Mutating a nanobody against acetyl-CoA carboxylase

The target is acetyl-CoA carboxylase from Lactobacillaceae, possibly a single domain of it: MNSDFRIIIQRIEKYFTRRRDTEYYLQVVNDQYDETYNFFINIRPRNQRMHSIPLHTVENYRLSYLEKLINKIMEQYQFSITYDGFVGLRWPMNQELIQKRRHKDE

The starting binder is a nanobody (VHH): QLQLVESGGGLVQAGGSLRLSCTASGSADGMGWFRQGPGKEREFVAYISFDGGDTYYADSVKGRFTISRDNAKNTLYLQMNSLKSEDTAVYYCAAILERKGRGDFVWGKGTRVTVSS

Predicted complex (target, then binder):
Amino acid sequence: MNSDFRIIIQRIEKYFTRRRDTEYYLQVVNDQYDETYNFFINIRPRNQRMHSIPLHTVENYRLSYLEKLINKIMEQYQFSITYDGFVGLRWPMNQELIQKRRHKDE
Amino acid sequence: QLQLVESGGGLVQAGGSLRLSCTASGSADGMGWFRQGPGKEREFVAYISFDGGDTYYADSVKGRFTISRDNAKNTLYLQMNSLKSEDTAVYYCAAILERKGRGDFVWGKGTRVTVSS
Repeated sequence: MNSDFRIIIQRIEKYFTRRRDTEYYLQVVNDQYDETYNFFINIRPRNQRMHSIPLHTVENYRLSYLEKLINKIMEQYQFSITYDGFVGLRWPMNQELIQKRRHKDE
Repeated sequence: QLQLVESGGGLVQAGGSLRLSCTASGSADGMGWFRQGPGKEREFVAYISFDGGDTYYADSVKGRFTISRDNAKNTLYLQMNSLKSEDTAVYYCAAILERKGRGDFVWGKGTRVTVSS
């Protein structure tokens, strides 16, 4: 695993304070124009609005690379992850749709 | 058209070893092995990147199977050790052609592995 993993983990540790009254989840955005994967941590403290904080931009624009990176992150953190810009795309290894169907997304 | 031909399957006793090969007619960005056991869906076994620096294994085979590739020969290998009856399956070579954030899979016809107890 390369510097992308280390940077993402380091920045997660900076912002993920494990507070009981705070919701955390990761967001991965497929930037098809720049051909990057943009990682964010979304944080909603008690009685505050959701804050999206950029963690890192991954320039290795291969789904197999992204799949391995996500699996490695999930070994350390069992976050919920949302995916944007991946409609119709599948993970190369497990062949599942990356962006799960939502009733209101149609 | 990229073509994949698997070989090396056969009958082997539990605890034994077998090495599968897959020859590709050209290069691919990543290659891997999948398998389909009797009455089961096809499942992922192992993946290796073009430069061999990135490998990934299904939990069921970690520590027993080793994936490798020889890019000069366009050949993918799977070394299978400590084989179990549940490893009985048709093993498929797969190649991924990745471009612009998309990946297309090309499949081989498979090679049968039977592990007897």

The site on the target takes in L63, S64, K68 and N71 in helices, E35 and Y37 in strands, and Y61, R62, L89, P92, M93, N94 and Q95 in loops. Residues are numbered sequentially along each chain, not by an antibody scheme, and every mutation is in the binder. All structures and outcomes here are computed, and none has been confirmed by experiment. Each design is made from the running best and compared with it, beginning with the starting nanobody, which has no reliable pose on the target.

1. What does G52D do in CDR2, the binder's second recognition loop? Computed binding goes up, and this design becomes the running best. The nanobody now takes a defined position, with D52 forming a salt bridge to target K68. Glycine offers no side chain, so the new negative charge beside a positive lysine probably helps anchor the loop.

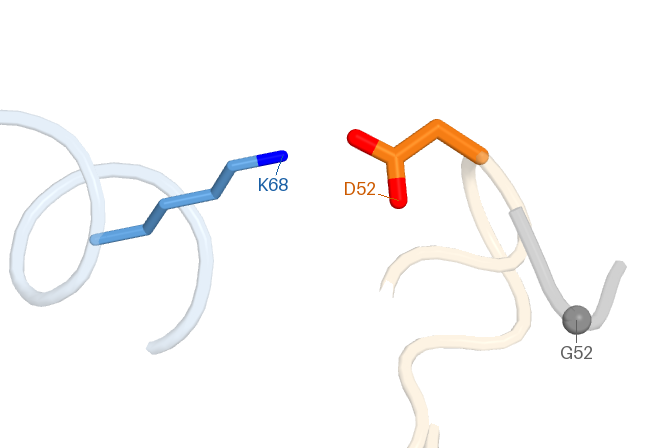
G52D beside target K68, with the old binder laid onto the new pose; in close-ups the old side chain is gray, the new one orange and target residues blue. The close-ups each come from a single predicted structure, whose polar contacts are dashed; the text counts only contacts that most of the models share.

2. How does another CDR2 aspartate, S49D, fare? The modelled interaction is about as strong as before, so S49 stays. The serine has no steady partner, whereas D49 makes salt bridges to target R62 and K68, and binder E98 gains one to that same arginine. However, binder D54 loses its bridge to target K68 and binder Y47 comes off target S64, so gains and losses appear to cancel.

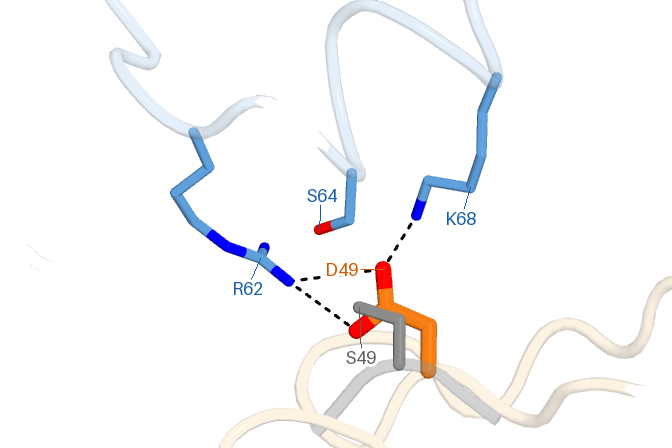
S49D with target R62, S64 and K68.

3. What follows from G101M in CDR3, the third recognition loop? The design is a far poorer predicted binder. G101 lies in light contact with target Y37, Y61, L63 and L89, and with methionine there the nanobody has no dependable pose. A likely reason is that the loop passes too close to the target to fit a long side chain.

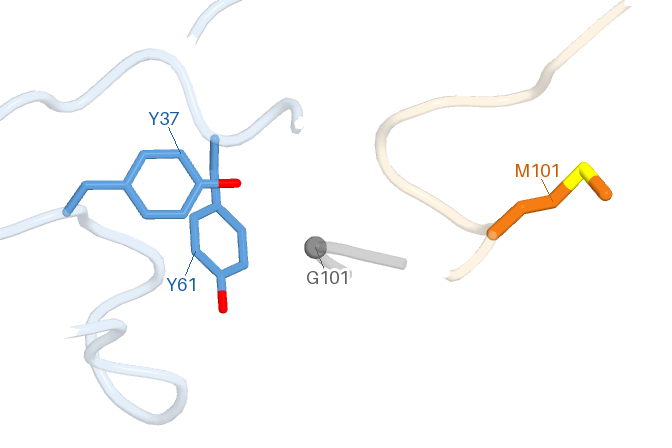
G101M laid onto the earlier design's pose, with target Y37 and Y61.

4. What happens when CDR2 takes D51L/D52Y? Computed binding goes down. D51 grazes target N60 and R62, and L51 grazes only the arginine. Y52 hydrogen-bonds to target N60 and rests against target Y65, but the salt bridge from D52 to target K68 is gone. Removing two acids near basic target residues plausibly costs more than the tyrosine returns, though the two mutations cannot be judged separately.

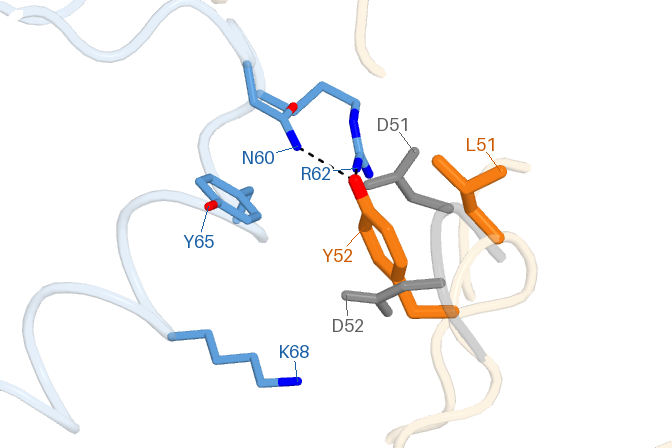
D51L/D52Y with target N60, R62, Y65 and K68.

5. Does F105Y, near the end of CDR3, make a difference? It is computed to be roughly neutral and is not kept. Either ring lies against target P92 and Q95, and the tyrosine adds a hydrogen bond to the proline's backbone. Such a bond can be worth little, because both partners must give up water to form it.

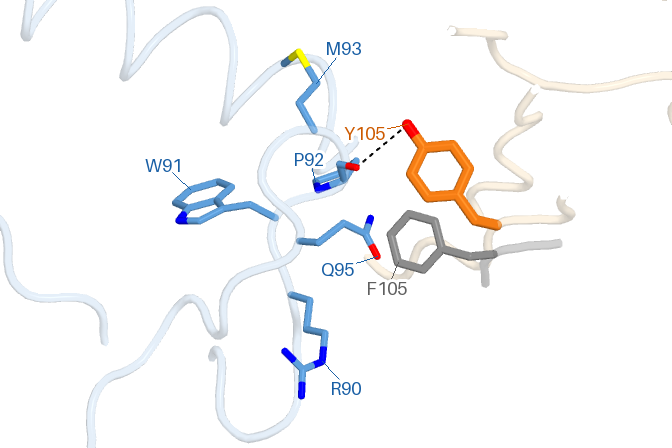
F105Y with target R90, W91, P92, M93 and Q95.

6. What is the effect of D29W in CDR1, the first recognition loop? The modelled interaction gets much weaker. D29 has no consistent contact with the target, yet the tryptophan variant cannot be placed with confidence. The contacts do not explain this, although an effect on the loop's own shape is possible.

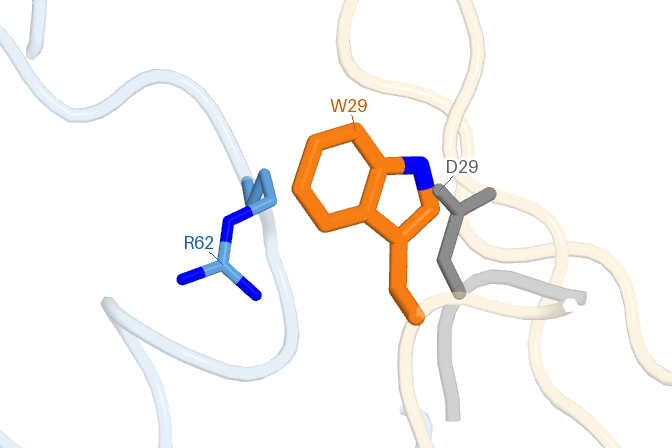
D29W with target R62.

7. How does CDR3 respond to the positive charge of G101R? The mutation is computed to be strongly unfavorable. The glycine's glancing contacts with target Y37, Y61, L63 and L89 give way to an uncertain pose. Arginine and methionine differ in charge but fare alike, which points to size as the shared problem.

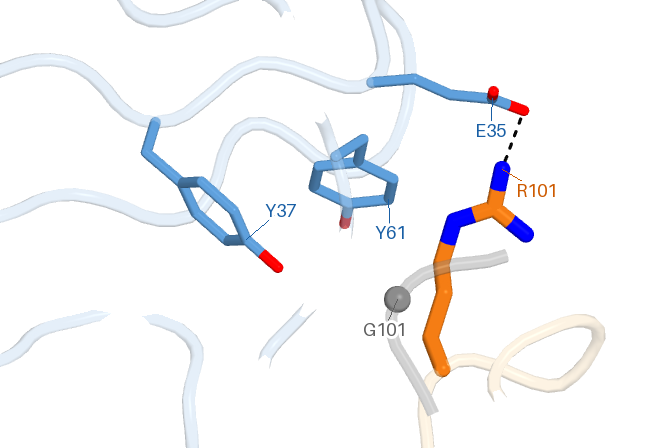
G101R with target E35, Y37 and Y61.

8. What comes of the CDR3 pair G101Q/F105T? This design is a poorer predicted binder. Beforehand, G101 skims the target around Y37 and Y61, and F105 sits against target P92 and Q95; afterward, no trustworthy pose emerges. The earlier results at position 101 cast suspicion on the glutamine, but this pair does not isolate it.

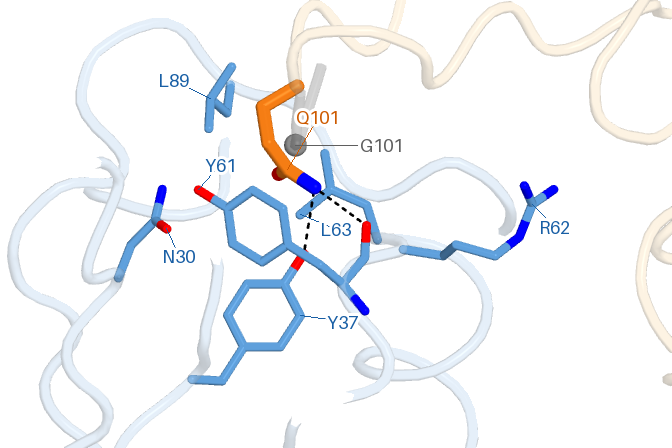
G101Q with target N30, Y37, Y61, R62, L63 and L89.

9. Where does R102Y/F105L, also in CDR3, take the design? Computed binding goes down. In the running best, R102 leans on target L89 and F105 on target P92 and Q95, while the variant has no settled position. Without new contacts to inspect, the loss cannot be assigned to either mutation.

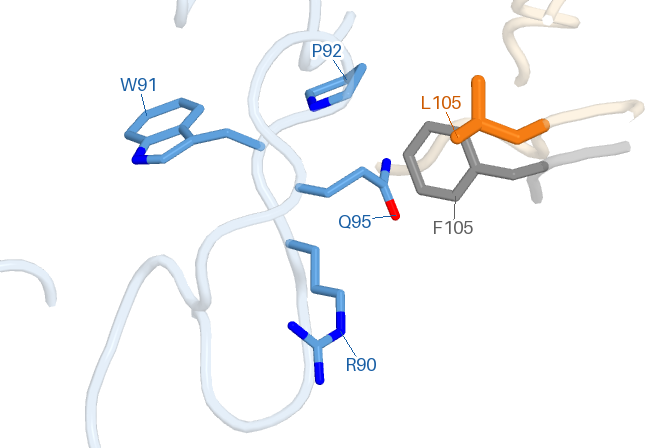
F105L with target R90, W91, P92 and Q95.

10. What does D54Y change in CDR2? It makes the modelled interaction far weaker. D54 both lies against target K68 and forms a salt bridge with it, and with tyrosine the pose becomes unreliable. Losing the charge, adding a bulky ring, or both could be responsible.

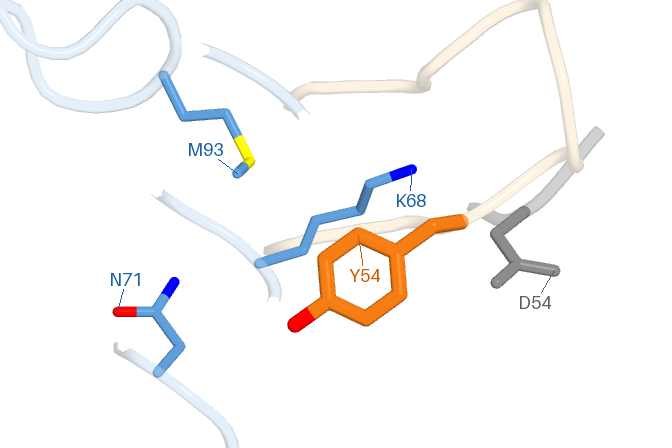
D54Y with target K68, N71 and M93.

11. What if a CDR2 side chain is shortened by D52A? The change is computed to be unfavorable. The salt bridge from D52 to target K68 disappears, and alanine finds no lasting contact. This suggests that the benefit of G52D comes from the acidic group, beyond any effect of replacing a flexible glycine.

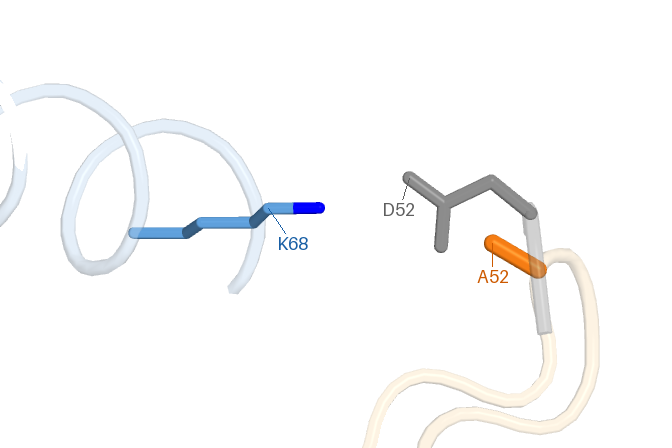
D52A with target K68.

12. How does G103A in CDR3 compare? It gives a better predicted binder, and the running best now carries G52D/G103A. G103 only brushes target L63, while A103 brushes target P92 as well. Elsewhere, binder Y56 settles against target N71 and binder I96 loses its packing with target P92. The methyl group may fill a small nonpolar gap or stiffen the loop, but such light contacts leave the cause open.

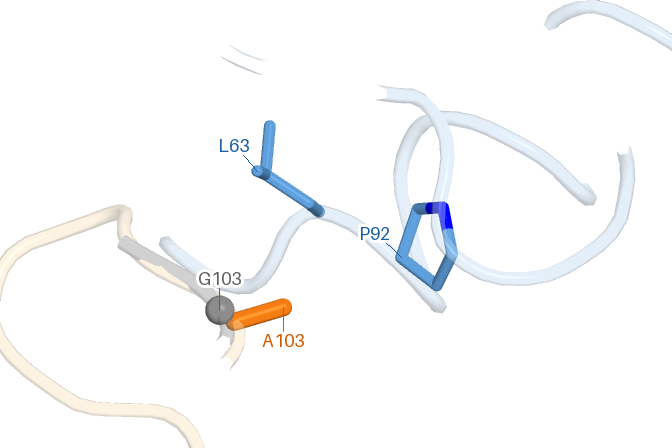
G103A with target L63 and P92.

13. What does S49D do now that A103 is present? Computed binding is essentially unchanged, and the serine again stays. D49 forms salt bridges to target R62 and K68 where S49 has no regular contact. Binder D52 regains a bridge to that lysine, but binder D54 loses its own, and binder Y56 gives up its hydrogen bond and packing with target N71. The acids seem to compete for one lysine.

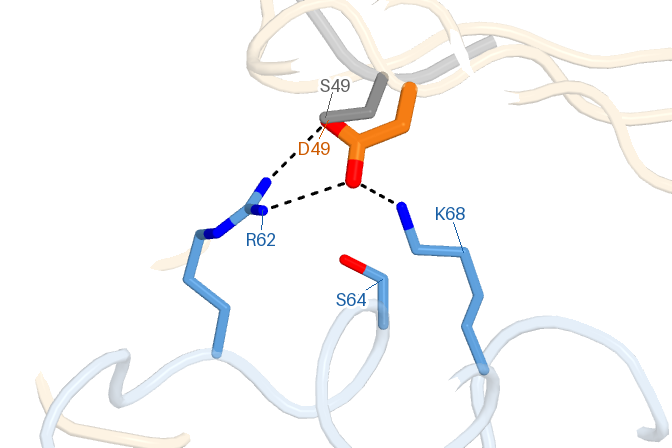
S49D in the A103 background, with target R62, S64 and K68.

14. What is the result of placing an aromatic ring in CDR3 with G101W? Computed binding drops sharply. G101 still lies lightly against target Y37, Y61, L63 and L89 in the running best, and the tryptophan variant has no convincing pose. The largest side chain thus fits the pattern of too little room.

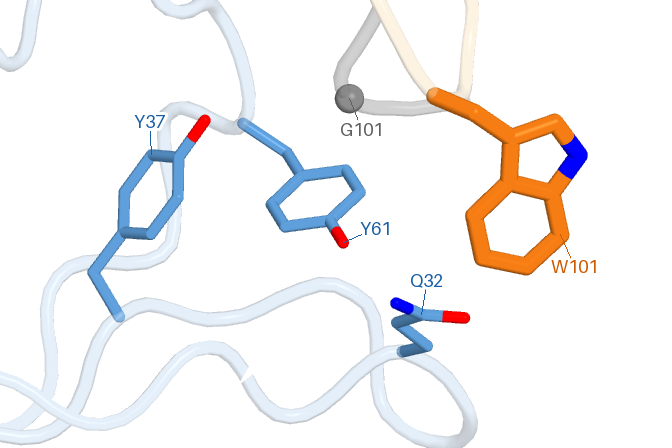
G101W with target Q32, Y37 and Y61.

15. How does the CDR3 combination R102Y/F105T turn out? The modelled interaction gets stronger, and both mutations join the running best. Y102, like the arginine before it, only grazes target L63 and L89. F105 rests on target P92, whereas T105 lies against target Q95 and hydrogen-bonds to it, a good match of hydroxyl and amide. Binder framework residues F34 and F44 gain packing with target N94, and binder S49 gains a hydrogen bond to target K68. In exchange, binder Y47 leaves target S64, binder D54 loses its salt bridge to target K68, and binder Y56 loses its hydrogen bond to target N71. Such scattered changes suggest that the whole nanobody shifts. Each mutation appears earlier in a poorer predicted binder, with a different partner and without A103, so neither can take the credit alone.

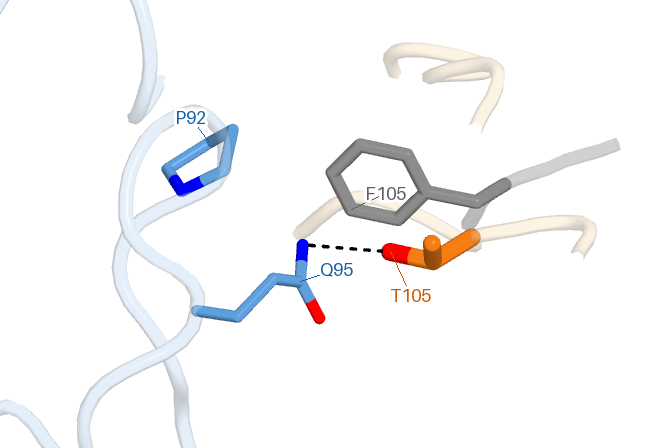
F105T with target P92 and Q95.

16. What does G101F do in this altered CDR3? It is computed to be highly unfavorable. G101 now makes a backbone-to-backbone hydrogen bond with target Y61, which F101 replaces with packing against target Q32 and Y61. Binder A103 presses onto target L63, but binder F34 and F44 come away from target N94, and binder E98 loses its packing with target S64. The ring seems to find room only by displacing other parts of the interface.

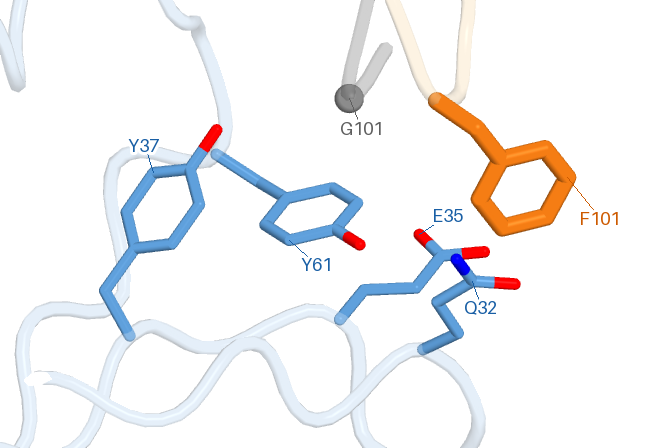
G101F with target Q32, E35, Y37 and Y61.

17. How does a nonpolar side chain, S49I, behave in CDR2? The design is a poorer predicted binder. I49 makes contact with target S64 and M93 but cannot supply the hydrogen bond that S49 makes to target K68. Since aspartate is tolerated here in earlier designs, the position probably suits a small polar group beside the lysine's charge.

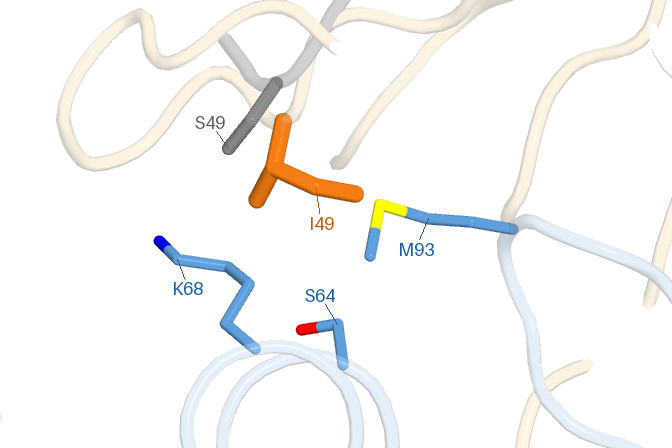
S49I with target S64, K68 and M93.

18. Does I96V, at the start of CDR3, matter? Computed binding holds about level, and I96 is retained. Isoleucine is back against target P92 in the running best, and valine keeps that contact with one carbon fewer. Either branched nonpolar side chain appears sufficient.

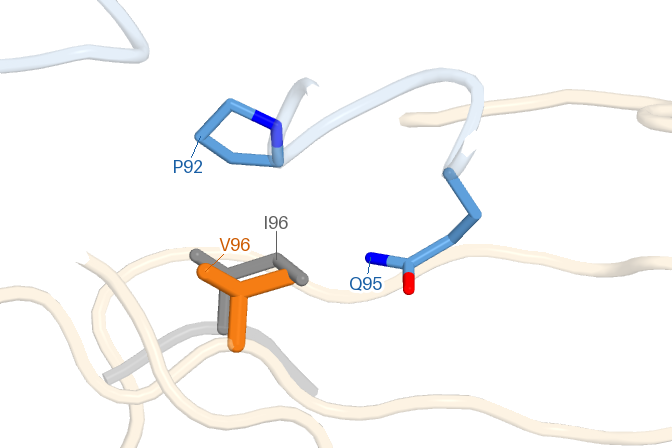
I96V with target P92 and Q95.

19. What follows from reversing a CDR3 charge with R99D? The modelled interaction stays much the same, so the mutation is not carried forward. R99 has only a faint contact with target Y61, and D99 has no steady one. Binder Y102 gains packing with target L89, while binder E98 loses its packing with target R62 and binder K100 its salt bridge to target E35. Position 99 itself seems to contribute little.

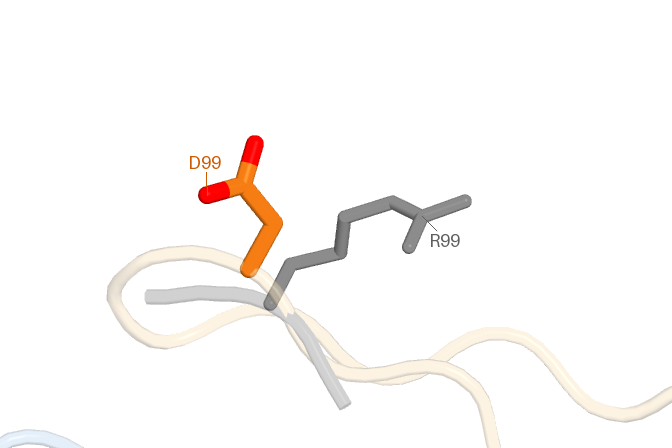
R99D, with no target residue close enough to be drawn.

The overall best is design 15, which carries G52D/R102Y/G103A/F105T. It is a far better predicted binder than the starting nanobody, and its interface is modelled with moderate confidence.

Its sequence is: QLQLVESGGGLVQAGGSLRLSCTASGSADGMGWFRQGPGKEREFVAYISFDDGDTYYADSVKGRFTISRDNAKNTLYLQMNSLKSEDTAVYYCAAILERKGYADTVWGKGTRVTVSS

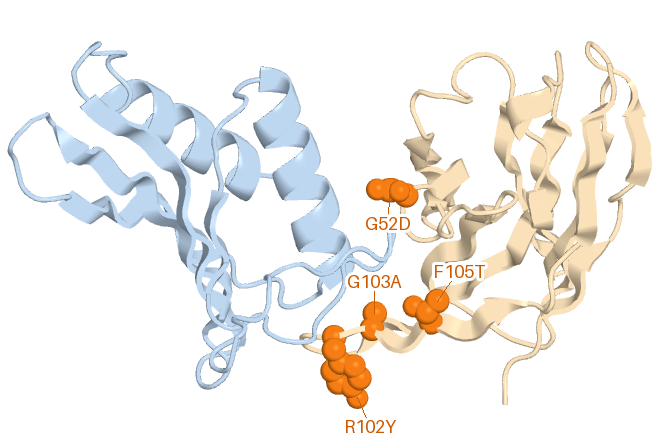
The whole final complex, with the target pale blue, the binder pale orange and the side chains that differ from the start as orange spheres.

What, then, does this target want from a binder? Around target K68, the predictions favor small acidic and polar side chains in CDR2. Binder D51 and D52 form salt bridges to the lysine in the final design, and binder S49 hydrogen-bonds to it. The case for D52 is the clearest, since both glycine and alanine do less well. A further acid at position 49 brings no net predicted gain.

In CDR3, the predictions favor glycine at 101, whose backbone pairs with that of target Y61, and alanine at 103 against target P92. Binder E98 lies against target R62 and S64 and hydrogen-bonds to that serine and to the backbone of target L63 and S64, while binder K100 forms a salt bridge with target E35; neither is tested by mutation. Binder position 96 accepts isoleucine or valine against target P92. Binder T105, which hydrogen-bonds to target Q95, is favored together with Y102 when A103 is present. Aromatic binder residues, also left unmutated, cover the target's M93 to Q95 loop: F34, F44, Y47, Y56 and W107.

Above all, the predictions argue against a large side chain at binder position 101, whatever its chemistry. They also disfavor tryptophan at 29, tyrosine at 54, isoleucine at 49, and exchanging the acids at 51 and 52 for leucine and tyrosine. A new contact is best weighed against those it displaces, since several designs add one without improving computed binding.